# Side-chain swaps in a minibinder against an ADP-ribosyltransferase

The target is the NAD(P)(+)--arginine ADP-ribosyltransferase of Rotaria socialis, or possibly one domain of it.

Target sequence: MEFFMRRDELKQRAYTGIAYRGITLSINELDIYKRAVRNESKGVLNFKSFSSASRDPMIALRFATKYPPKENEKIVLFIFEIYAATPTVFSIENISYFPHEREVLILPGSLFIIDSVEENLSMNITTVHLTHWEVPVPFLTKIHQTFRCGKRRFLS

Starting minibinder: DEMKLIFLVILSLIRSQVEPDNQIAFLDWEDLGNGKLSATIKDANEEVVLELEIEYDPNSPESPDEIMVDGLLDNADEIIEAYKEKLAQ

Predicted structure:
């Protein structure tokens, strides 16, 4: 995993398109996503750690079913739409140990709008549609000033 | 409404100081007029975590949306503590 590559090296790998991630969620966790859409308050998903996704939905589903789901868990397919090149989403297919996985890397701090949650009862799969979103620069500056320098408070 | 997304991003970042995983935040807010905004901060179950009243100068050129952003950020520590208390239940 090459997440510490320089920014200029990563620009050539910026990904636009659709990526998929398969996961299991409890019914209660899935309901949180449903309520984020249904209340007409579009929910924003903020990724705190690396998220590995694939350009191939069948590969993503295979990872979601690698272990049997527990009782009261659902198989969920996240569908990420990345409409423009972004500094936080990259195709790493050509440098991955497993190039057949067609991997797309989503970095921490990536933000996605929750557009819809759709259940396919015949296949017992739930899809969650997510669209990448970026904070406008004036507000991003205010946010960074509040959160980015917590550890510097010890270095007076 | 893009400003609602910004509010939710701010709350998501505040909540992430308490919980390490990916976050979805819920917020109700209203400009009450006469220099007051009301913000009801909720957890993932939509249960109330904290109710804030944000005071502003009604003659200020700032929009209610900008005042809301500043209000959430200025009260971030109080919101963090409220999430911690809710989580400890």
């Amino acid at each position: 995993m090459e997440f510490f590559m320089r920014r200029d090296e990563l620009k050539q790998r910026a990904y636009t398109g659709i990526a998929y991630r398969g996961i299991t969620l409890s019914i209660n966790e899935l309901d949180i996503y449903k309520r984020a859409v249904r209340n007409e308050s579009k929910g924003v998903l903020n990724f705190k750690s690396f998220s590995s996704a694939s350009r191939d939905p069948m590969i993503a589903l295979r990872f979601a079913t690698k272990y049997p789901p527990k009782e009261n868990e659902k198989i969920v397919l996240f569908i990420f739409e990345i409409y423009a090149a972004t500094p936080t989403v990259f195709s790493i297919e050509n440098i991955s140990y497993f190039p057949h996985e067609r991997e797309v890397l989503i970095l921490p701090g990536s933000l996605f709008i929750i557009d819809s949650v759709e259940e396919n009862l015949s296949m017992n799969i739930t899809t969650v549609h997510l669209t990448h979103w970026e904070v406008p620069v004036p507000f991003l500056t205010k946010i960074h000033q509040t959160f980015r320098c917590g550890k510097r408070r010890f270095l007076s | 409404d893009e400003m609602k997304l910004i509010f939710l991003v701010i709350l998501s970042l505040i909540r992430s100081q308490v919980e390490p995983d990916n976050q979805i935040a819920f917020l109700d807010w209203e400009d009450l007029g006469n220099g007051k905004l009301s913000a009801t901060i909720k957890d993932a179950n939509e249960e109330v975590v904290l109710e804030l009243e944000i005071e502003y100068d009604p003659n200020s050129p700032e929009s209610p949306d900008e005042i809301m952003v500043d209000g959430l950020l200025d009260n971030a520590d109080e919101i963090i503590e409220a999430y911690k208390e809710k989580l400890a239940q």

All structures and binding effects described here are computed predictions, not measurements.

## The two helices

The first mutant changes the binder's Ala76 to Lys, and the predicted effect is negative. Ala76, in helix 2, has no steady contact with the target, and with lysine there the binder has no reliable modelled position. No lost contact explains this. The starting design remains the reference, the best design so far, on which each mutant is built and against which it is judged.

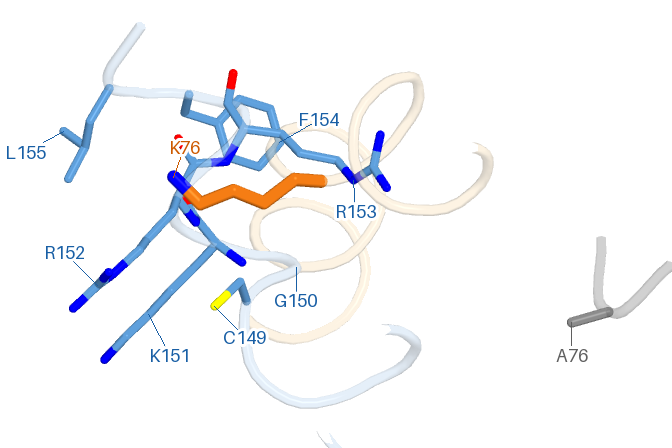
Ala76 to Lys, laid onto the reference pose near target residues Cys149 to Leu155, with the old side chain gray, the new one orange and the target's residues blue. Dashes in these pictures mark polar contacts in a single prediction; the discussion ignores those that don't recur across predictions.

Swapping Leu5 to Glu in binder helix 1 gives a predicted loss. The leucine rests against the target's Val44, Ile113 and Trp133, whereas the mutant cannot be placed with confidence. A carboxylate is costly to bury among nonpolar groups, which probably accounts for the result.

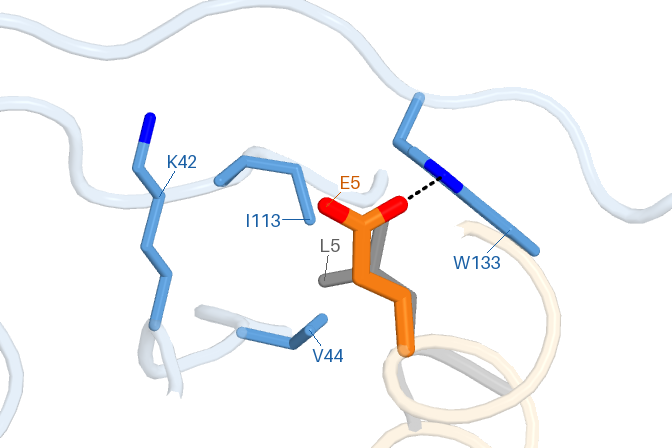
Leu5 to Glu, with the target's Lys42, Val44, Ile113 and Trp133.

Gln17 to Glu, farther along helix 1, brings a predicted gain. The glutamine only grazes the target's Phe147, and the glutamate keeps that touch while also brushing the target's Lys151. Attraction between opposite charges may help, although no salt bridge is seen. Glu17 becomes part of the reference.

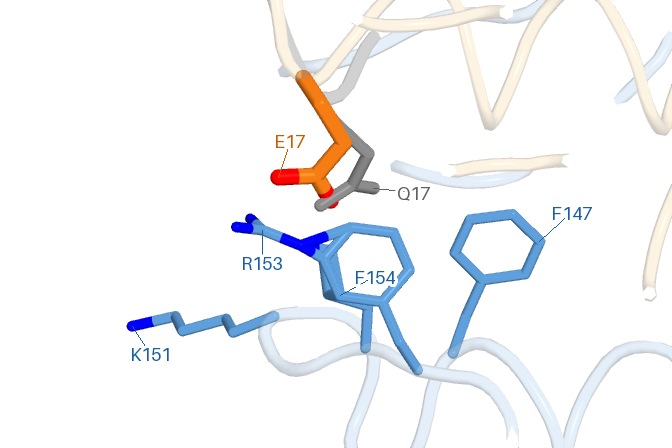
Gln17 to Glu, with the target's Phe147, Lys151, Arg153 and Phe154.

For Ile6 to Met, also in helix 1, the predicted effect is negative. Methionine keeps the isoleucine's contacts with the target's Trp133, Pro136 and Phe139 and adds Val135. Elsewhere, binder Leu8 and Asp70 gain packing, but Leu5 leaves the target's Val44, and Ser12 and Ser16 lose their hydrogen bonds to the target's Asn46 and Lys48. The longer side chain seems to shift the helix, so that a local addition costs contacts farther away.

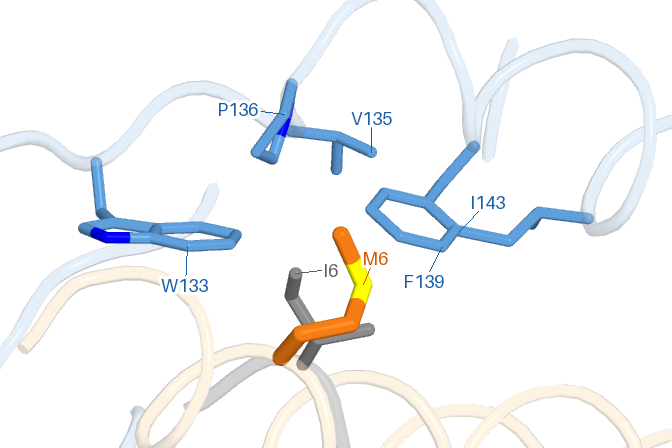
Ile6 to Met, with the target's Trp133, Val135, Pro136, Phe139 and Ile143.

Changing the binder's Leu8 to Phe leads to a predicted loss. This helix 1 leucine skims the target's Lys42 and Gly43, while the ring lies against Ser41. A small polar residue may offer an aromatic group little, but the contacts give no clear explanation.

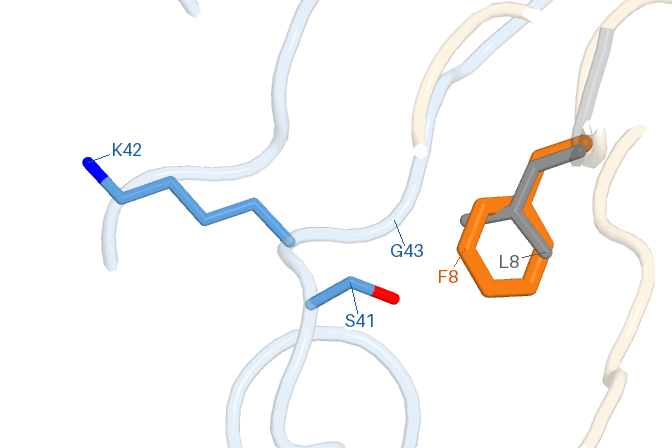
Leu8 to Phe, with the target's Ser41, Lys42 and Gly43.

## The loop beside the target's Arg35

The binder swap Asn45 to Leu has a negative predicted effect. Asparagine makes only glancing contact with the target's Arg35. The mutant forms a backbone hydrogen bond to it, but binder Glu46 stops packing against that arginine, and Phe26 and Leu5 lose the target's Ile32 and Val44, respectively. The new bond apparently fails to repay the lost packing.

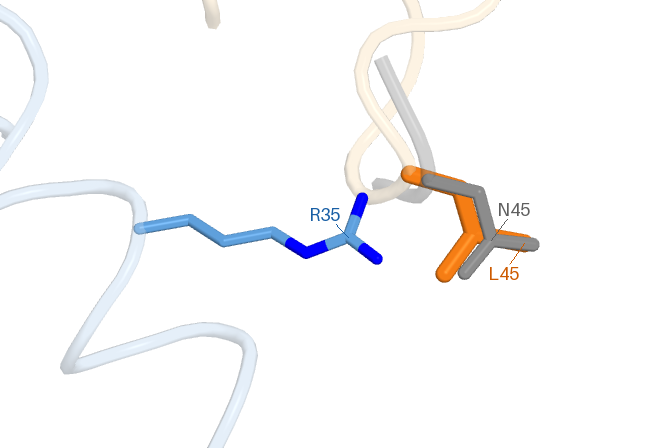
Asn45 to Leu, with the target's Arg35.

## The helices along the target's aromatic residues

Leu73 to Val, in binder helix 2, produces a large predicted loss. Leucine lies against the target's Lys142 and Thr146, and with valine no dependable arrangement of the complex emerges. Valine is shorter and less favorable in helices, so both reach and helix stability may suffer.

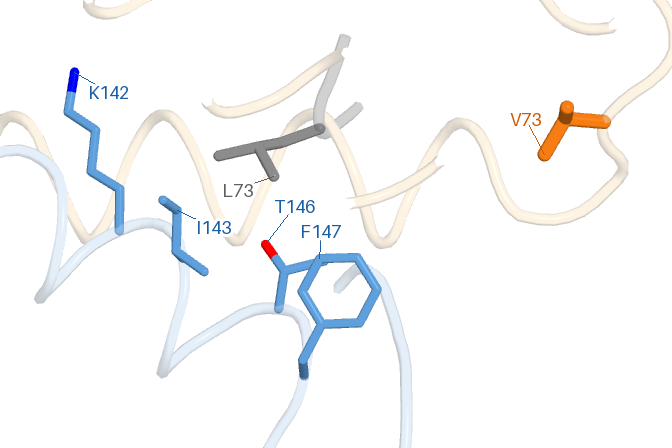
Leu73 to Val, laid onto the reference pose, with the target's Lys142, Ile143, Thr146 and Phe147.

Trimming Met3 to Ala at the start of binder helix 1 results in a predicted loss. Methionine leans on the target's Phe139, and the mutant's placement is uncertain. A methyl group is presumably too short to cover the ring.

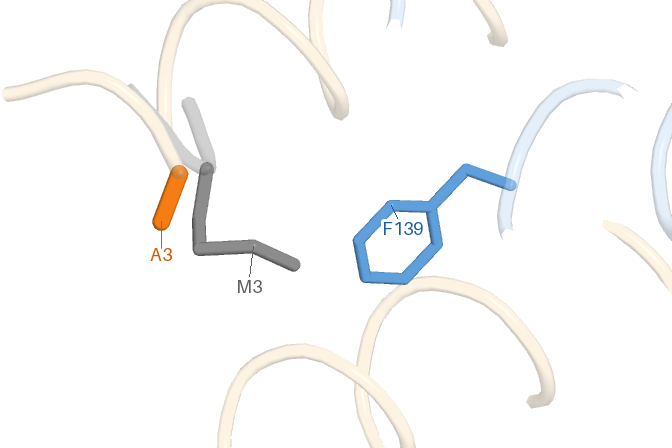
Met3 to Ala, with the target's Phe139.

With Asp74 to Val in binder helix 2, the predicted effect is strongly negative. The aspartate has no lasting target contact, yet the mutant has no trustworthy bound position. The contacts do not explain this, though valine might disturb the binder's own helix.

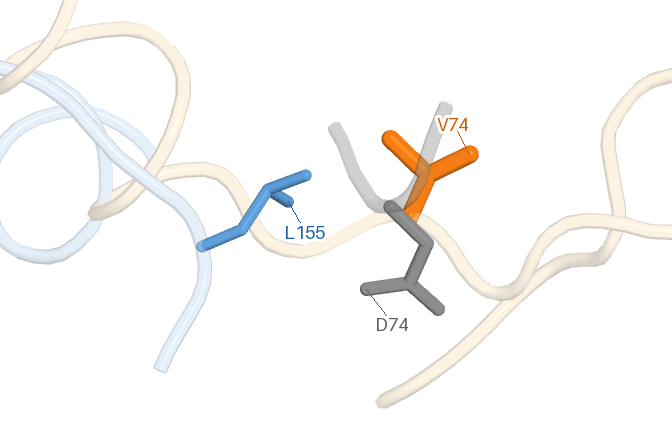
Asp74 to Val, laid onto the reference pose, with the target's Leu155.

A predicted loss follows the charge reversal Glu2 to Lys in binder helix 1. Glutamate lightly touches the target's Trp133 and Pro136, and lysine retains only the touch on Trp133. Binder Ser16 also loses its hydrogen bond to the target's Lys48. Acidic residues tend to stabilize the N-terminal end of a helix, so the cause may lie partly within the binder.

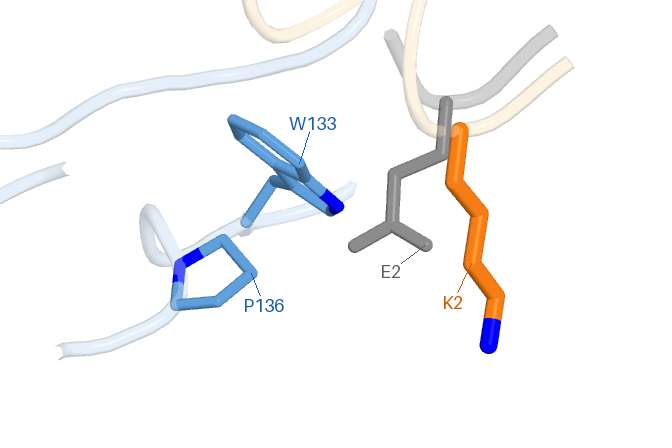
Glu2 to Lys, with the target's Trp133 and Pro136.

## Around the target's Asn46, Lys48 and Phe147

When Ser16 to Phe is made in binder helix 1, the predicted effect is negative. Serine both packs against the target's Lys48 and hydrogen-bonds to it, whereas phenylalanine only packs. Binder Ser12 also loses its bond to the target's Asn46, and binder Asn22 loses its packing on Phe47 and its bond to the Lys48 backbone. The bulky ring probably disrupts this polar network.

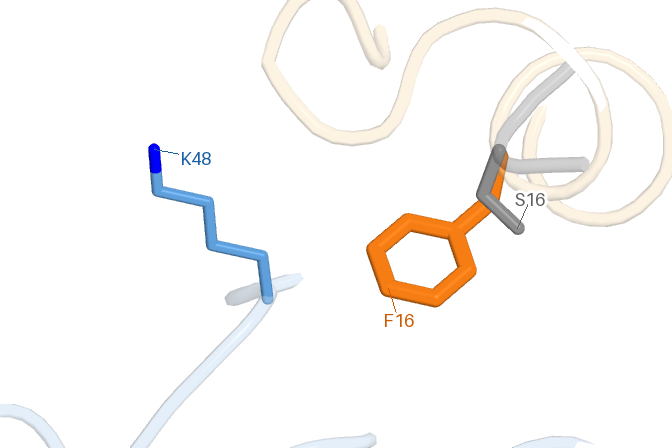
Ser16 to Phe, with the target's Lys48.

The helix 1 swap Leu13 to Gln yields a large predicted gain. Both side chains sit against the target's Phe147, so the visible differences lie elsewhere. Binder Gln23 now packs against the target's Leu45 and Asn46, and binder Leu73 reaches Phe147, while Asn22 gives up Phe47 and its bond to the Lys48 backbone. Glutamine can pack with its methylene groups while presenting a polar tip, which may let the neighboring loop settle differently. The reference now carries Gln13 and Glu17.

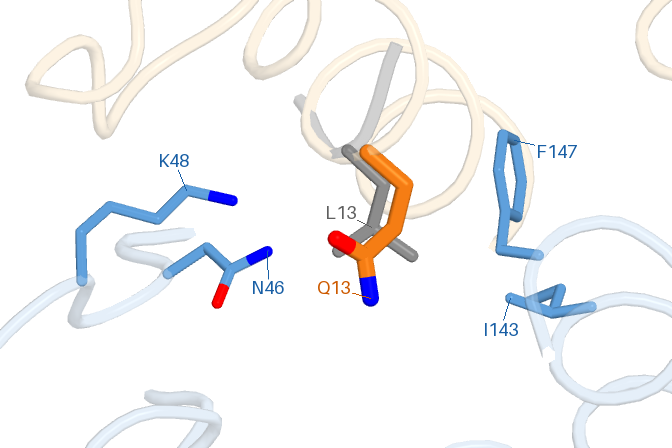
Leu13 to Gln, with the target's Asn46, Lys48, Ile143 and Phe147.

Ala76 to Lys, repeated in helix 2 of this reference, gives a large predicted loss. Where alanine has no persistent contact, lysine meets the target's Thr146 and Phe147. Binder Glu2 gains the target's Pro136 and Phe26 trades Ile32 for Asn39, while Leu5 loses Lys42 and Gln23 loses Leu45. These scattered changes suggest that the long side chain displaces the binder, which could also underlie the earlier predicted loss.

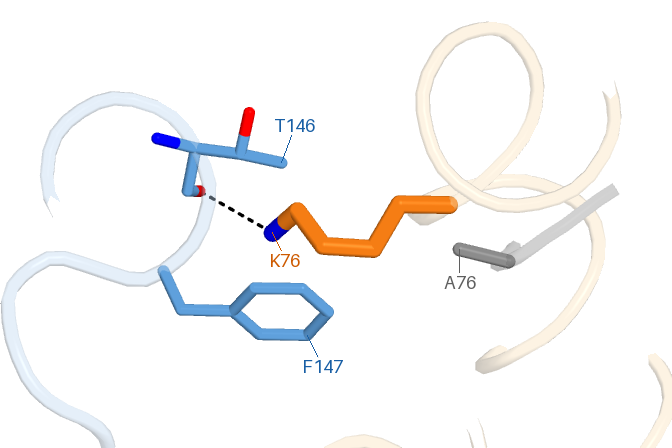
Ala76 to Lys, with the old binder laid onto the new pose beside the target's Thr146 and Phe147.

## The loop after helix 1

For the binder's Asn22 to Ser, the predicted effect is positive. By now the asparagine just brushes the target's Lys48, and serine is similarly peripheral, lightly touching Asn46 and Lys48. Such faint contacts do not explain the result, though a smaller residue may suit the loop's shape. Ser22 is carried into the reference.

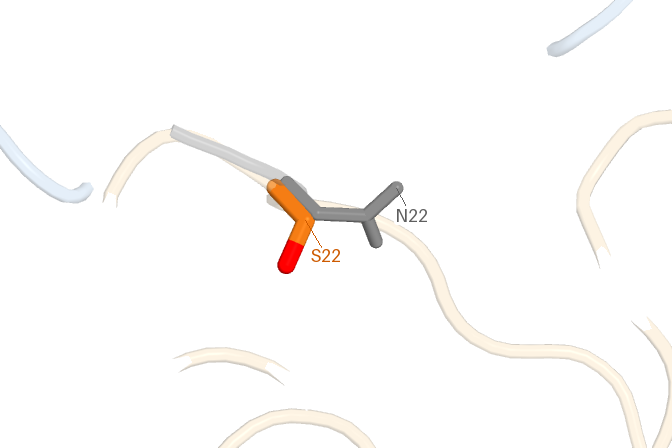
Asn22 to Ser, with no target residue close enough to be drawn.

Ile24 to Leu in the same binder loop comes with a predicted loss. Isoleucine nestles among the target's Ile32, Tyr33, Leu45 and Ile114, but leucine keeps only Leu45. A new backbone hydrogen bond between binder Ser12 and the target's Lys48 does not compensate. Since the side chains are isomers, the position of the branch probably decides the fit.

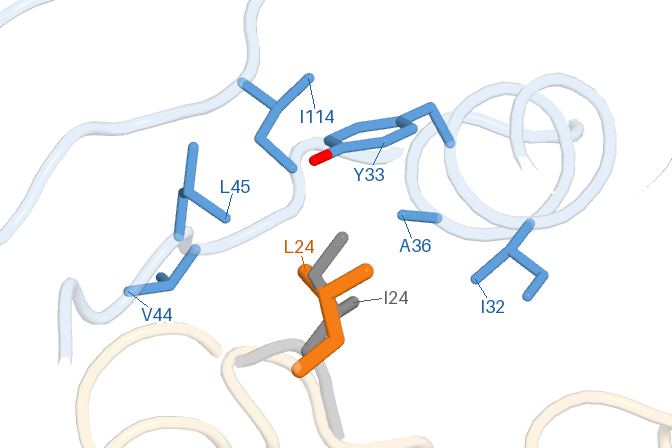
Ile24 to Leu, with the target's Ile32, Tyr33, Ala36, Val44, Leu45 and Ile114.

## What the predictions favor

The best design combines Gln17 to Glu, Leu13 to Gln and Asn22 to Ser. It shows a large predicted gain over the start and has a confidently modelled interface.

Final minibinder: DEMKLIFLVILSQIRSEVEPDSQIAFLDWEDLGNGKLSATIKDANEEVVLELEIEYDPNSPESPDEIMVDGLLDNADEIIEAYKEKLAQ

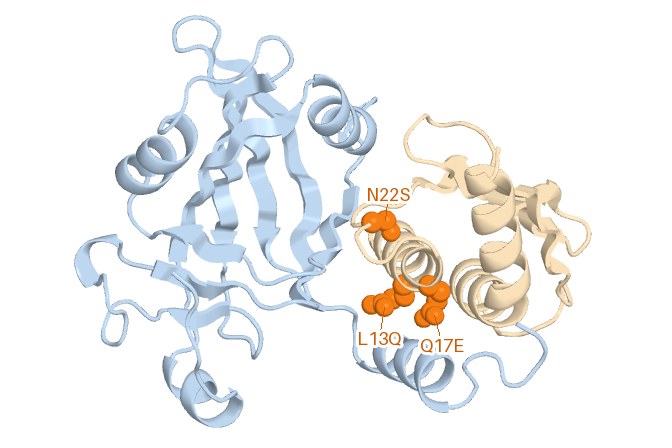
The final complex, with the target pale blue, the binder pale orange and the side chains that differ from the start as orange spheres.

The predictions favor well-fitted nonpolar side chains at the center of the interface. Binder Met3, Leu5, Ile6 and Val9 cover the target surface around Val44, Trp133 and Phe139. Binder Ile24 and Phe26 meet the patch around the target's Ile32, and Leu73 spans the target's Lys142, Thr146 and Phe147. Val9 and Phe26 are supported only by their contacts, as neither is swapped.

Around this core, the predictions favor polar binder residues: glutamine at 13, glutamate at 17, and serine at 16 and 22. Also present, though untested, are hydrogen bonds from binder Ser12 and the Gln23 backbone to the target's Asn46, and salt bridges from binder Glu46 and Asp70 to the target's Arg38 and Lys142, respectively.

The swaps to avoid in the binder are those that put an acid at 5, shorten 3 or 73, reshape 6 or 24, place an aromatic ring at 8 or 16, introduce lysine at 2 or 76, or make 45 or 74 nonpolar. A new local contact is favored only if the rest of the interface stays well seated.